Minibinder design against a Bacillus LytR/AlgR family response regulator

A tyrosine on a target helix, with isoleucines and a lysine nearby, marked the site addressed here. The target was a LytR/AlgR family response regulator transcription factor from Bacillus, possibly a single domain of it. All structures and binding outcomes described here were computed, not measured.

Target sequence: MNKLKVMILESDISDLYRLVNLVNSISELELVFATTRAEELLKEINTNKFDIAILDLSISNTYGFEVAEFLTINYPNVKIIFISSYIEFGIRAYKYYPEDYLVKPINVFRLNQTVKRIMSHAFNFYKSKKIVIKNKGLSKFIDIEDINYIEKKKDNTKIHLVNEEIIGAPGA

Starting binder: SELERQVEHLLGILYNLASDRGLEDKFFEFARDFVAEVDGDDDDLSDEEVLMKILELVRNGEVDEEQMERFAERFVEFLKSQ

Predicted structure:
């Protein structure tokens, strides 16, 4: 059984213990490090392989964002889950490409929902199988399953549908 | 693009915040209003299609970071008012 390895940064010790208990209750996860201090987490990141970082975002410090920036640059395959008491930090969190942003209090069902998404390689709440082209100022949405083949020309693309319709797209 | 990838995550965050509160329909209503403001009224976009349209507008440079952040701020303020 391949468990996802988790590390936790949470500056409030009571919240850290709650998170540790939540992670330990999810059979697909293996907690490998948990700390209240960003510097301790950064040292451990360089020493061990991790799959998931759970990072709190607090009004009183910048630790969660600092670690997220480090991970985005140096360990882009690590999945980031933000947690916070504040909904508004979500607006700035997107710049770090998180898998999710969870508002406290966090229960096991909500965290497990995120874990299932990560394990299924689902990237978001939508799974689009369509392409969008602009044709004479109108947007056309084409289901990939409806595409028979694509004929590429130097400055022109023709999309041949299984119903024999042909849709022109300017450019390549 | 870098902005397109970031916007994909922003939309995901906003959707999940809405979903946690049973307000998914409102999220898509705000998204449709945003598309109509930028690109004019395209009828009959599904929930998935409206999000793909936003990403396309970002990819084409018709929507910038400031516009997306204003959209996010409006929606977060709505969520806080609930």

The binder had 82 residues, and every higher residue number below belongs to the target. Binder helix 1 lay across the target's Y94, Y97 and P98, helix 3 met F125, Y126 and F141, and helix 4 covered I87, I91, Y94 and K95. Each mutant was made from and compared with the incumbent, the best design up to that point.

Mutant 1. L10N/E49R/E69L lowered predicted affinity sharply, and the start remained the incumbent. Binder L10 had packed against Y94, E49 had rested on F141, and E69 had hydrogen-bonded to Y94 and paired with K95. The mutant could not be placed with confidence, but making position 10 polar and position 69 nonpolar plausibly undermined the hold on Y94 from both helices.

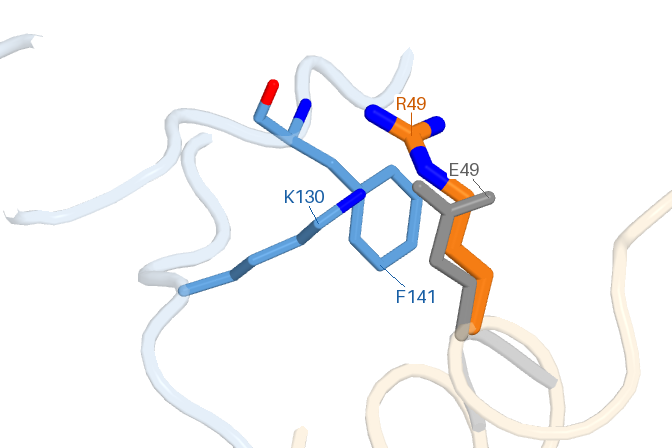
E49R near target K130 and F141, with the mutant laid onto the earlier pose; old side chains are gray, new ones orange and target residues blue. Each close-up shows one of several predicted models, with close polar atoms joined by dashes; some don't hold up in repeat predictions, and the text doesn't count them.

Mutant 2. With E8A/L51F/L79H, predicted affinity fell steeply. Binder E8 had only grazed the target, whereas L51 had packed on F125 and Y126, and L79 on I87. No reliable complex emerged. A bulky ring at 51 or a polar one at 79 may have spoiled a hydrophobic fit.

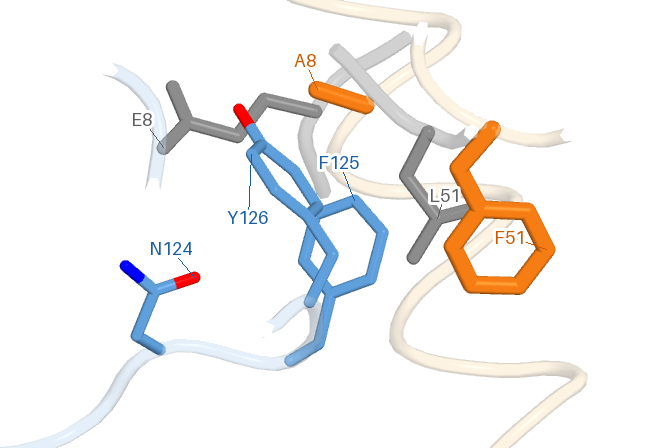
L51F and E8A with target N124, F125 and Y126.

Mutant 3. E8K/H9Y/S19R raised predicted affinity and became the incumbent. The pose shifted, and binder K8 now lay against F123. Y9 gave up the histidine's hydrogen bond to the Y97 backbone but kept the packing on Y97 and P98 and added Y94 and F123, suggesting that a larger ring suited this aromatic patch. R19 sat near the like-charged R110 and R117, and binder L51 lost Y126, so the contacts were not uniformly favorable.

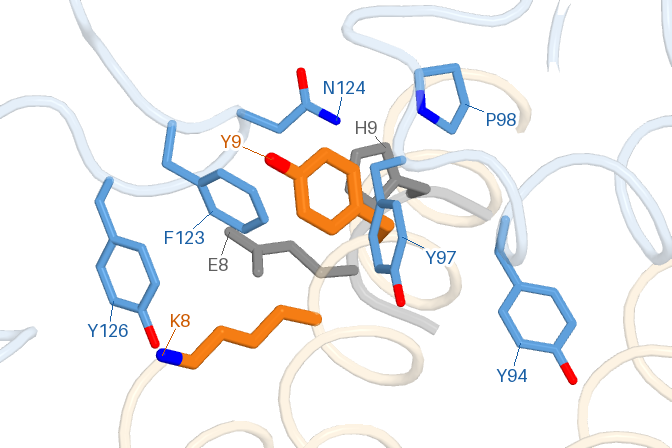
H9Y and E8K with target Y94, Y97, P98, F123, N124 and Y126.

Mutant 4. A large fall in predicted affinity followed I13L/R19Q/V76I, which was discarded. Binder L13 kept A93 and Y94 but traded G90 and Y101 for P98 and D100. Q19 made no steady contact, I76 added I87 to the valine's partners, and binder A72 came off I91. Leucine branches farther from the backbone than isoleucine and may have fitted poorly at 13.

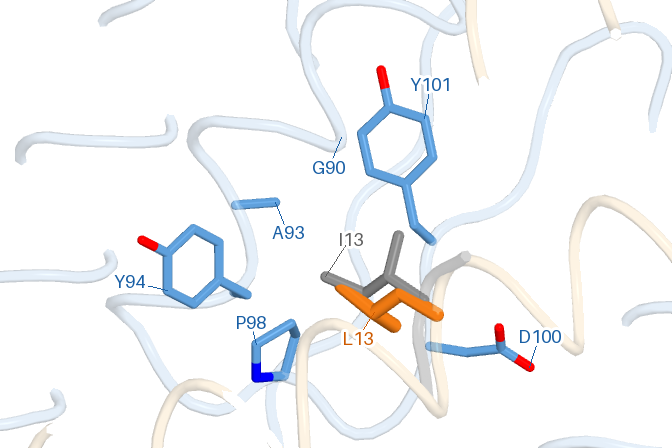
I13L with target G90, A93, Y94, P98, D100 and Y101.

Mutant 5. Predicted affinity rose with G12N/A72G/V76I, the next incumbent. In a shifted pose, binder N12 packed on F123, where glycine had offered no side chain. G72 only brushed I91, while I76 reached I87 as well as E88 and I91. Since V76I also appeared in mutant 4, that earlier fall probably arose from its companions.

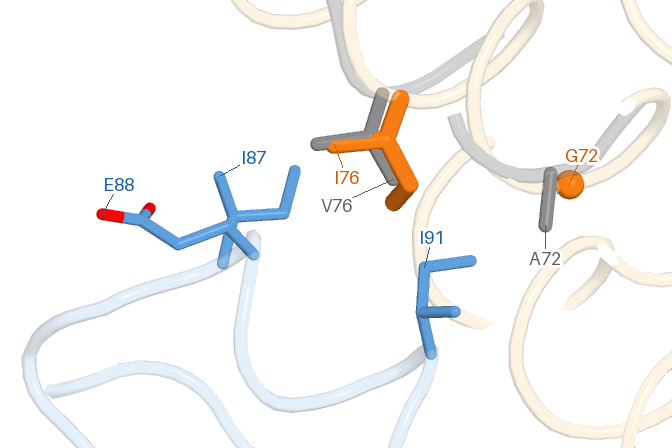
V76I and A72G with target I87, E88 and I91.

Mutant 6. Y9F/L10S/Y15M cut predicted affinity severely and was dropped. No trustworthy pose was found. Binder Y15 had hardly touched the target, but Y9 and L10 had both packed on Y94. Losing the hydroxyl at 9 or the hydrophobic bulk at 10 could have been responsible.

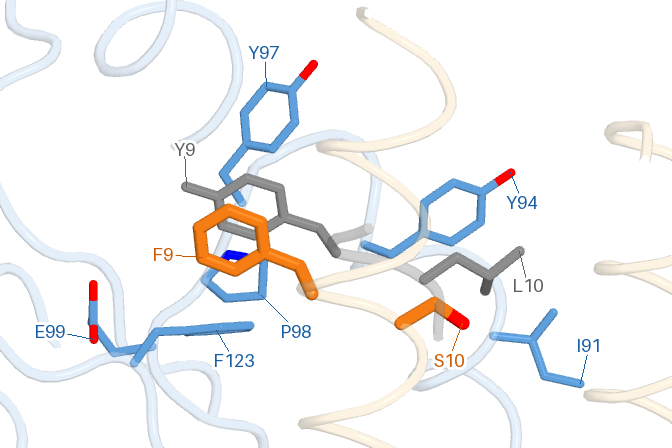
Y9F and L10S with target I91, Y94, Y97, P98, E99 and F123.

Mutant 7. For R5H/Q6Y/R21Q, predicted affinity fell far below the incumbent's. Binder H5 still packed on Y97, Y6 added K95 to the glutamine's Y94 and Y97, and Q21 stayed peripheral. Elsewhere, binder Y15 gained N124, but E2 lost its hydrogen bond to Y97, I13 left G90 and L17 left Y101. Helix 1 may have been unseated, though these changes did not clearly explain so large a fall.

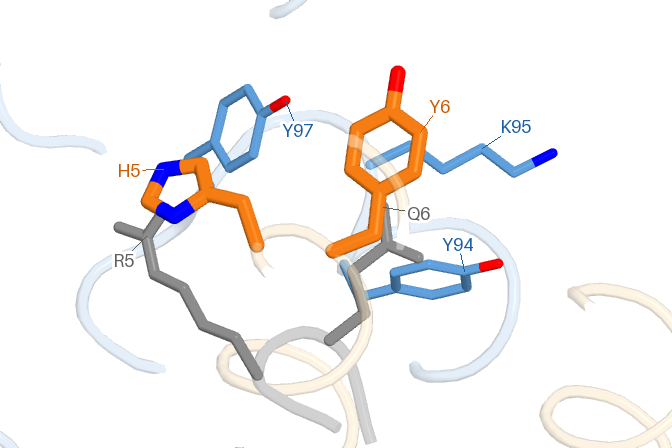
Q6Y and R5H with target Y94, K95 and Y97.

Mutant 8. K8E/Y9R/I76L brought a steep decline in predicted affinity and was not kept. Binder E8 lost the lysine's packing on F123 and F125. R9 gained a salt bridge to E99 and a hydrogen bond to the P98 backbone but no longer packed on Y94 or P98. L76 kept its partners and added G90. The new polar bonds apparently did not make up for the lost packing.

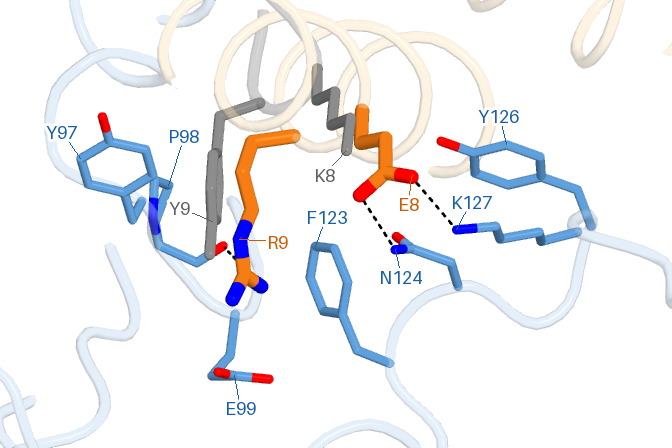
Y9R and K8E with target Y97, P98, E99, F123, N124, Y126 and K127.

Mutant 9. Predicted affinity fell with R19V/R21S/E69D, leaving the incumbent in place. Binder V19 and S21 had no steady contacts. D69 preserved the hydrogen bond to Y94 and the salt bridge to K95 but stopped packing on Y94, and binder E65 lost its own hydrogen bond to that tyrosine. Glutamate's extra length may therefore have mattered alongside its charge.

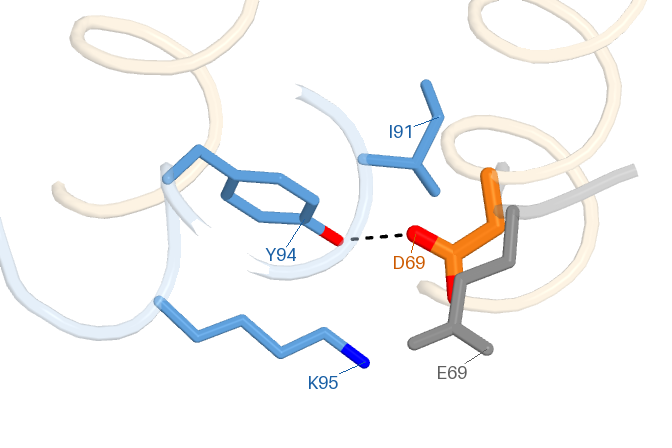
E69D with target I91, Y94 and K95.

Mutant 10. Y9F/E73P/I76N sent predicted affinity far down and was set aside. The complex was too uncertain to read. Binder E73 had packed on I91, and I76 on I87, E88 and I91. Proline probably disrupted helix 4, and asparagine was an unlikely partner for isoleucines, so Y9F could not be blamed alone.

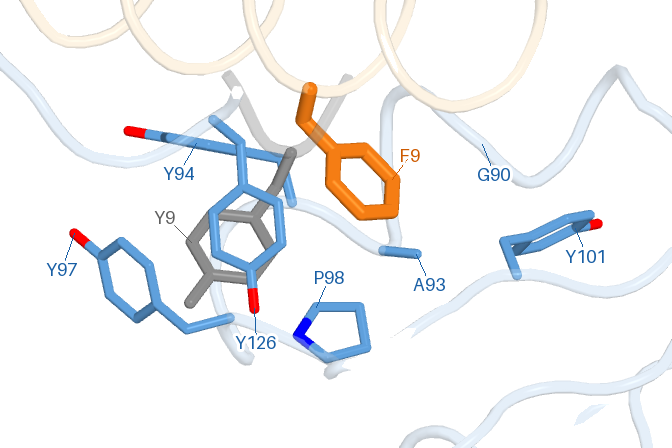
Y9F with target G90, A93, Y94, Y97, P98, Y101 and Y126.

Mutant 11. Predicted affinity rose for E2K/L51V/M52E, which took over as incumbent. Binder E52 packed on Y126, hydrogen-bonded to it and formed a salt bridge with K127, where methionine had only skimmed S128. The smaller V51 met Y126 as well as F125. These gains seemingly outweighed the hydrogen bond to Y97 lost at position 2 and the packing lost by binder K8, I13 and L17.

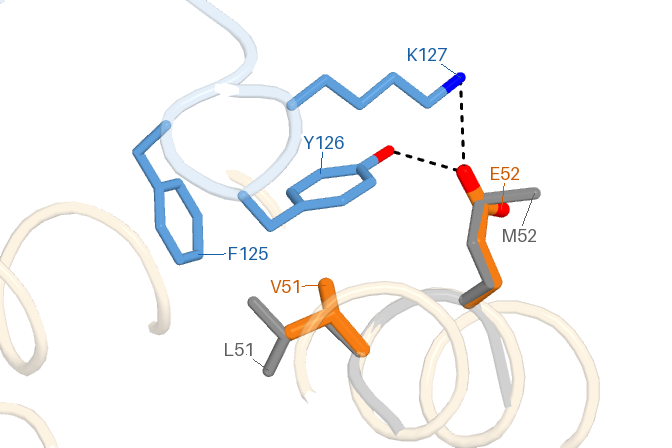
L51V and M52E with target F125, Y126 and K127, the old binder laid onto the new pose.

Mutant 12. R5M/R19L/D20N lowered predicted affinity and was rejected. Binder M5 still rested on Y97. In the incumbent, R19 had formed salt bridges with E145 and D146 despite lying near R117, and L19 lost them. N20 exchanged the aspartate's salt bridge to R110 for a hydrogen bond. Removing these charge pairs probably cost more than binder K8, I13 and L17 regained in packing.

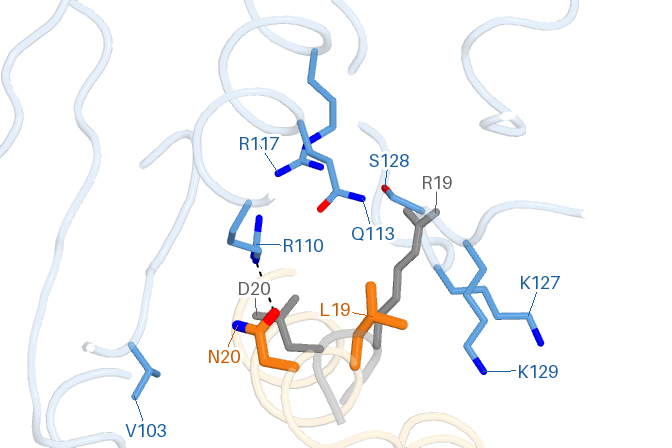
R19L and D20N with target V103, R110, Q113, R117, K127, S128 and K129.

Mutant 13. Under I13L/E69N/G72S, predicted affinity dropped heavily, and the incumbent stood. Binder L13 touched G90 and Y101 but lost A93, Y94 and P98. N69 kept the hydrogen bond to Y94 without the packing or the K95 salt bridge, and S72 barely reached I91. Binder Y9 and E65 also lost Y94, pointing to a general loosening around that tyrosine.

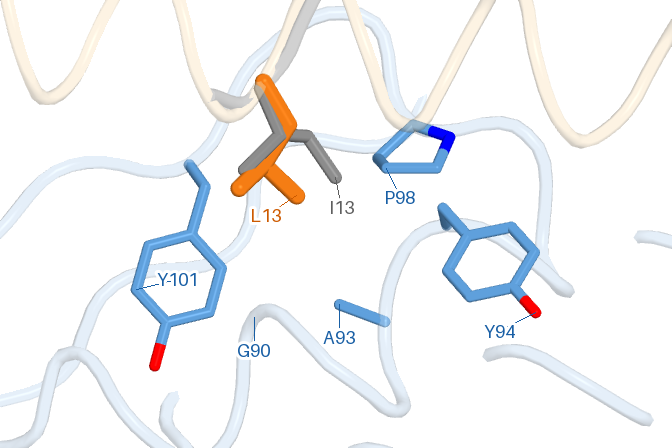
I13L with target G90, A93, Y94, P98 and Y101.

Mutant 14. R21Q/E48R/V50A left predicted affinity essentially level and was not adopted. Binder positions 21 and 50 had little or no contact before or after. R48 gave up the glutamate's packing on Y126 and K127, which therefore seemed dispensable. The tolerance of R21Q here suggested that mutant 7 had suffered from R5H or Q6Y.

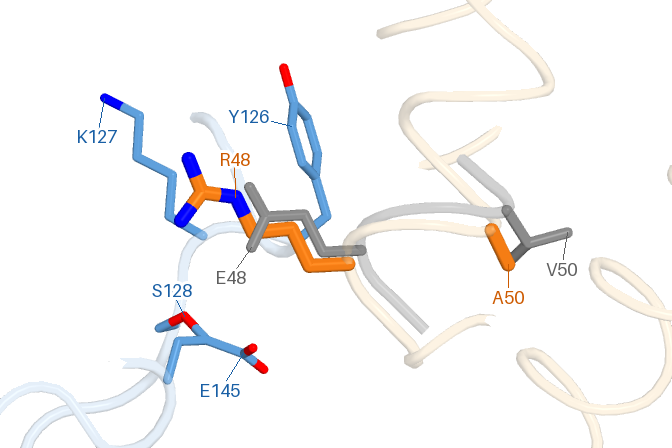
E48R and V50A with target Y126, K127, S128 and E145.

Mutant 15. Predicted affinity plunged with L10R/Y15W/R21K, and none of the replacements was kept. No dependable pose was obtained. Binder L10 had packed on Y94 and Y15 on F125, while R21 was marginal. As in mutants 1 and 6, a polar or charged residue had displaced L10, making it the leading suspect, although the larger W15 may have contributed.

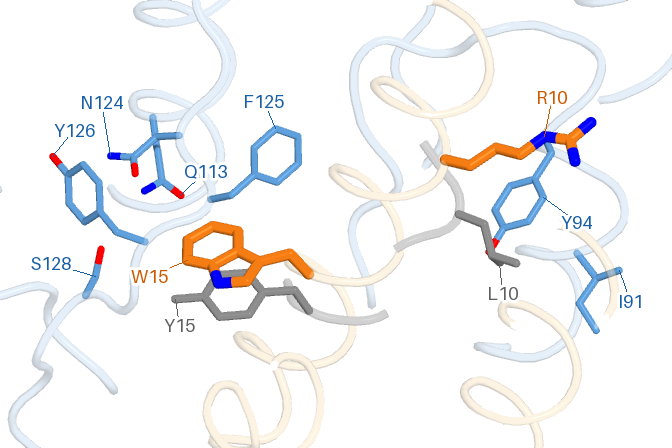
Y15W and L10R with target I91, Y94, Q113, N124, F125, Y126 and S128.

Mutant 16. R21N/F27W/E48N hardly moved predicted affinity, so the incumbent stayed. Binder N21 made no steady contact, W27 lost the phenylalanine's packing on F125, and N48 kept K127 but not Y126. Binder I13 regained G90. The lost contacts appeared to be minor ones.

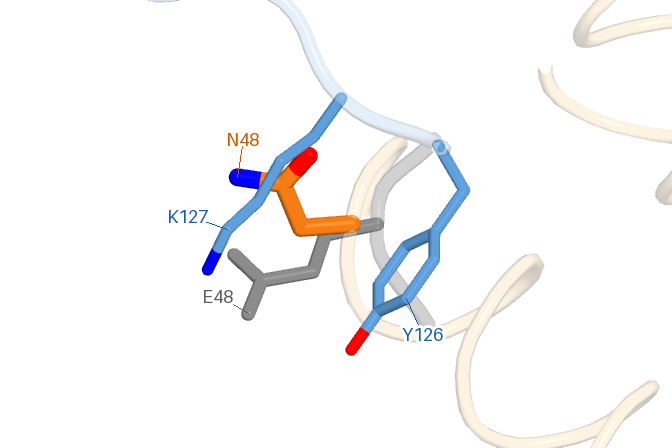
E48N with target Y126 and K127.

The best design was mutant 11, which carried E2K/E8K/H9Y/G12N/S19R/L51V/M52E/A72G/V76I relative to the start. Its predicted affinity had risen far above the starting level, and its interface was modelled with confidence.

Final binder: SKLERQVKYLLNILYNLARDRGLEDKFFEFARDFVAEVDGDDDDLSDEEVVEKILELVRNGEVDEEQMERFGERFIEFLKSQ

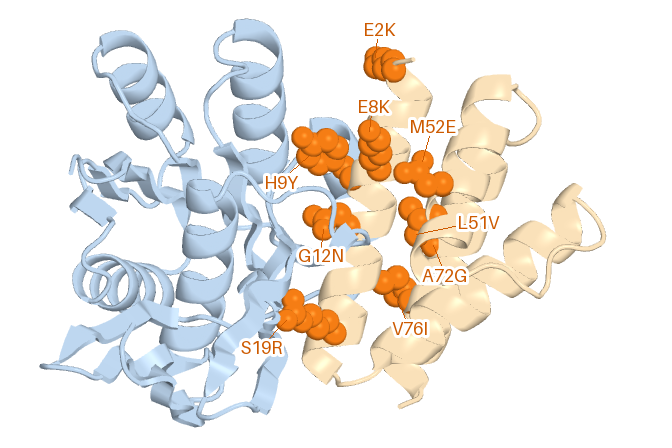
The final complex, with the target pale blue, the binder pale orange and side chains that differ from the start as orange spheres.

The predictions favored a binder that enclosed target Y94, although no replacement was tested alone. On helix 1, this meant tyrosine at 9 to span Y94, Y97, P98 and F123, hydrophobic leucine at 10, and isoleucine at 13 against A93, Y94 and Y101. On helix 4, glutamates at 65 and 69 bonded to Y94 and K95, while I76 and L79 gave the target's isoleucine patch nonpolar cover. Around F123, F125 and Y126, the favored design used asparagine at 12 and a compact valine at 51. At the edges, it matched charges: binder R19 with E145 and D146, D20 with R110, and E52 with K127.

The predictions argued against polar or charged residues at 10, leucine at 13, phenylalanine or arginine at 9, a shorter or neutral residue at 69, and removing the charges at 19 and 20. Binder positions 21, 27, 48 and 50 tolerated change with little predicted effect.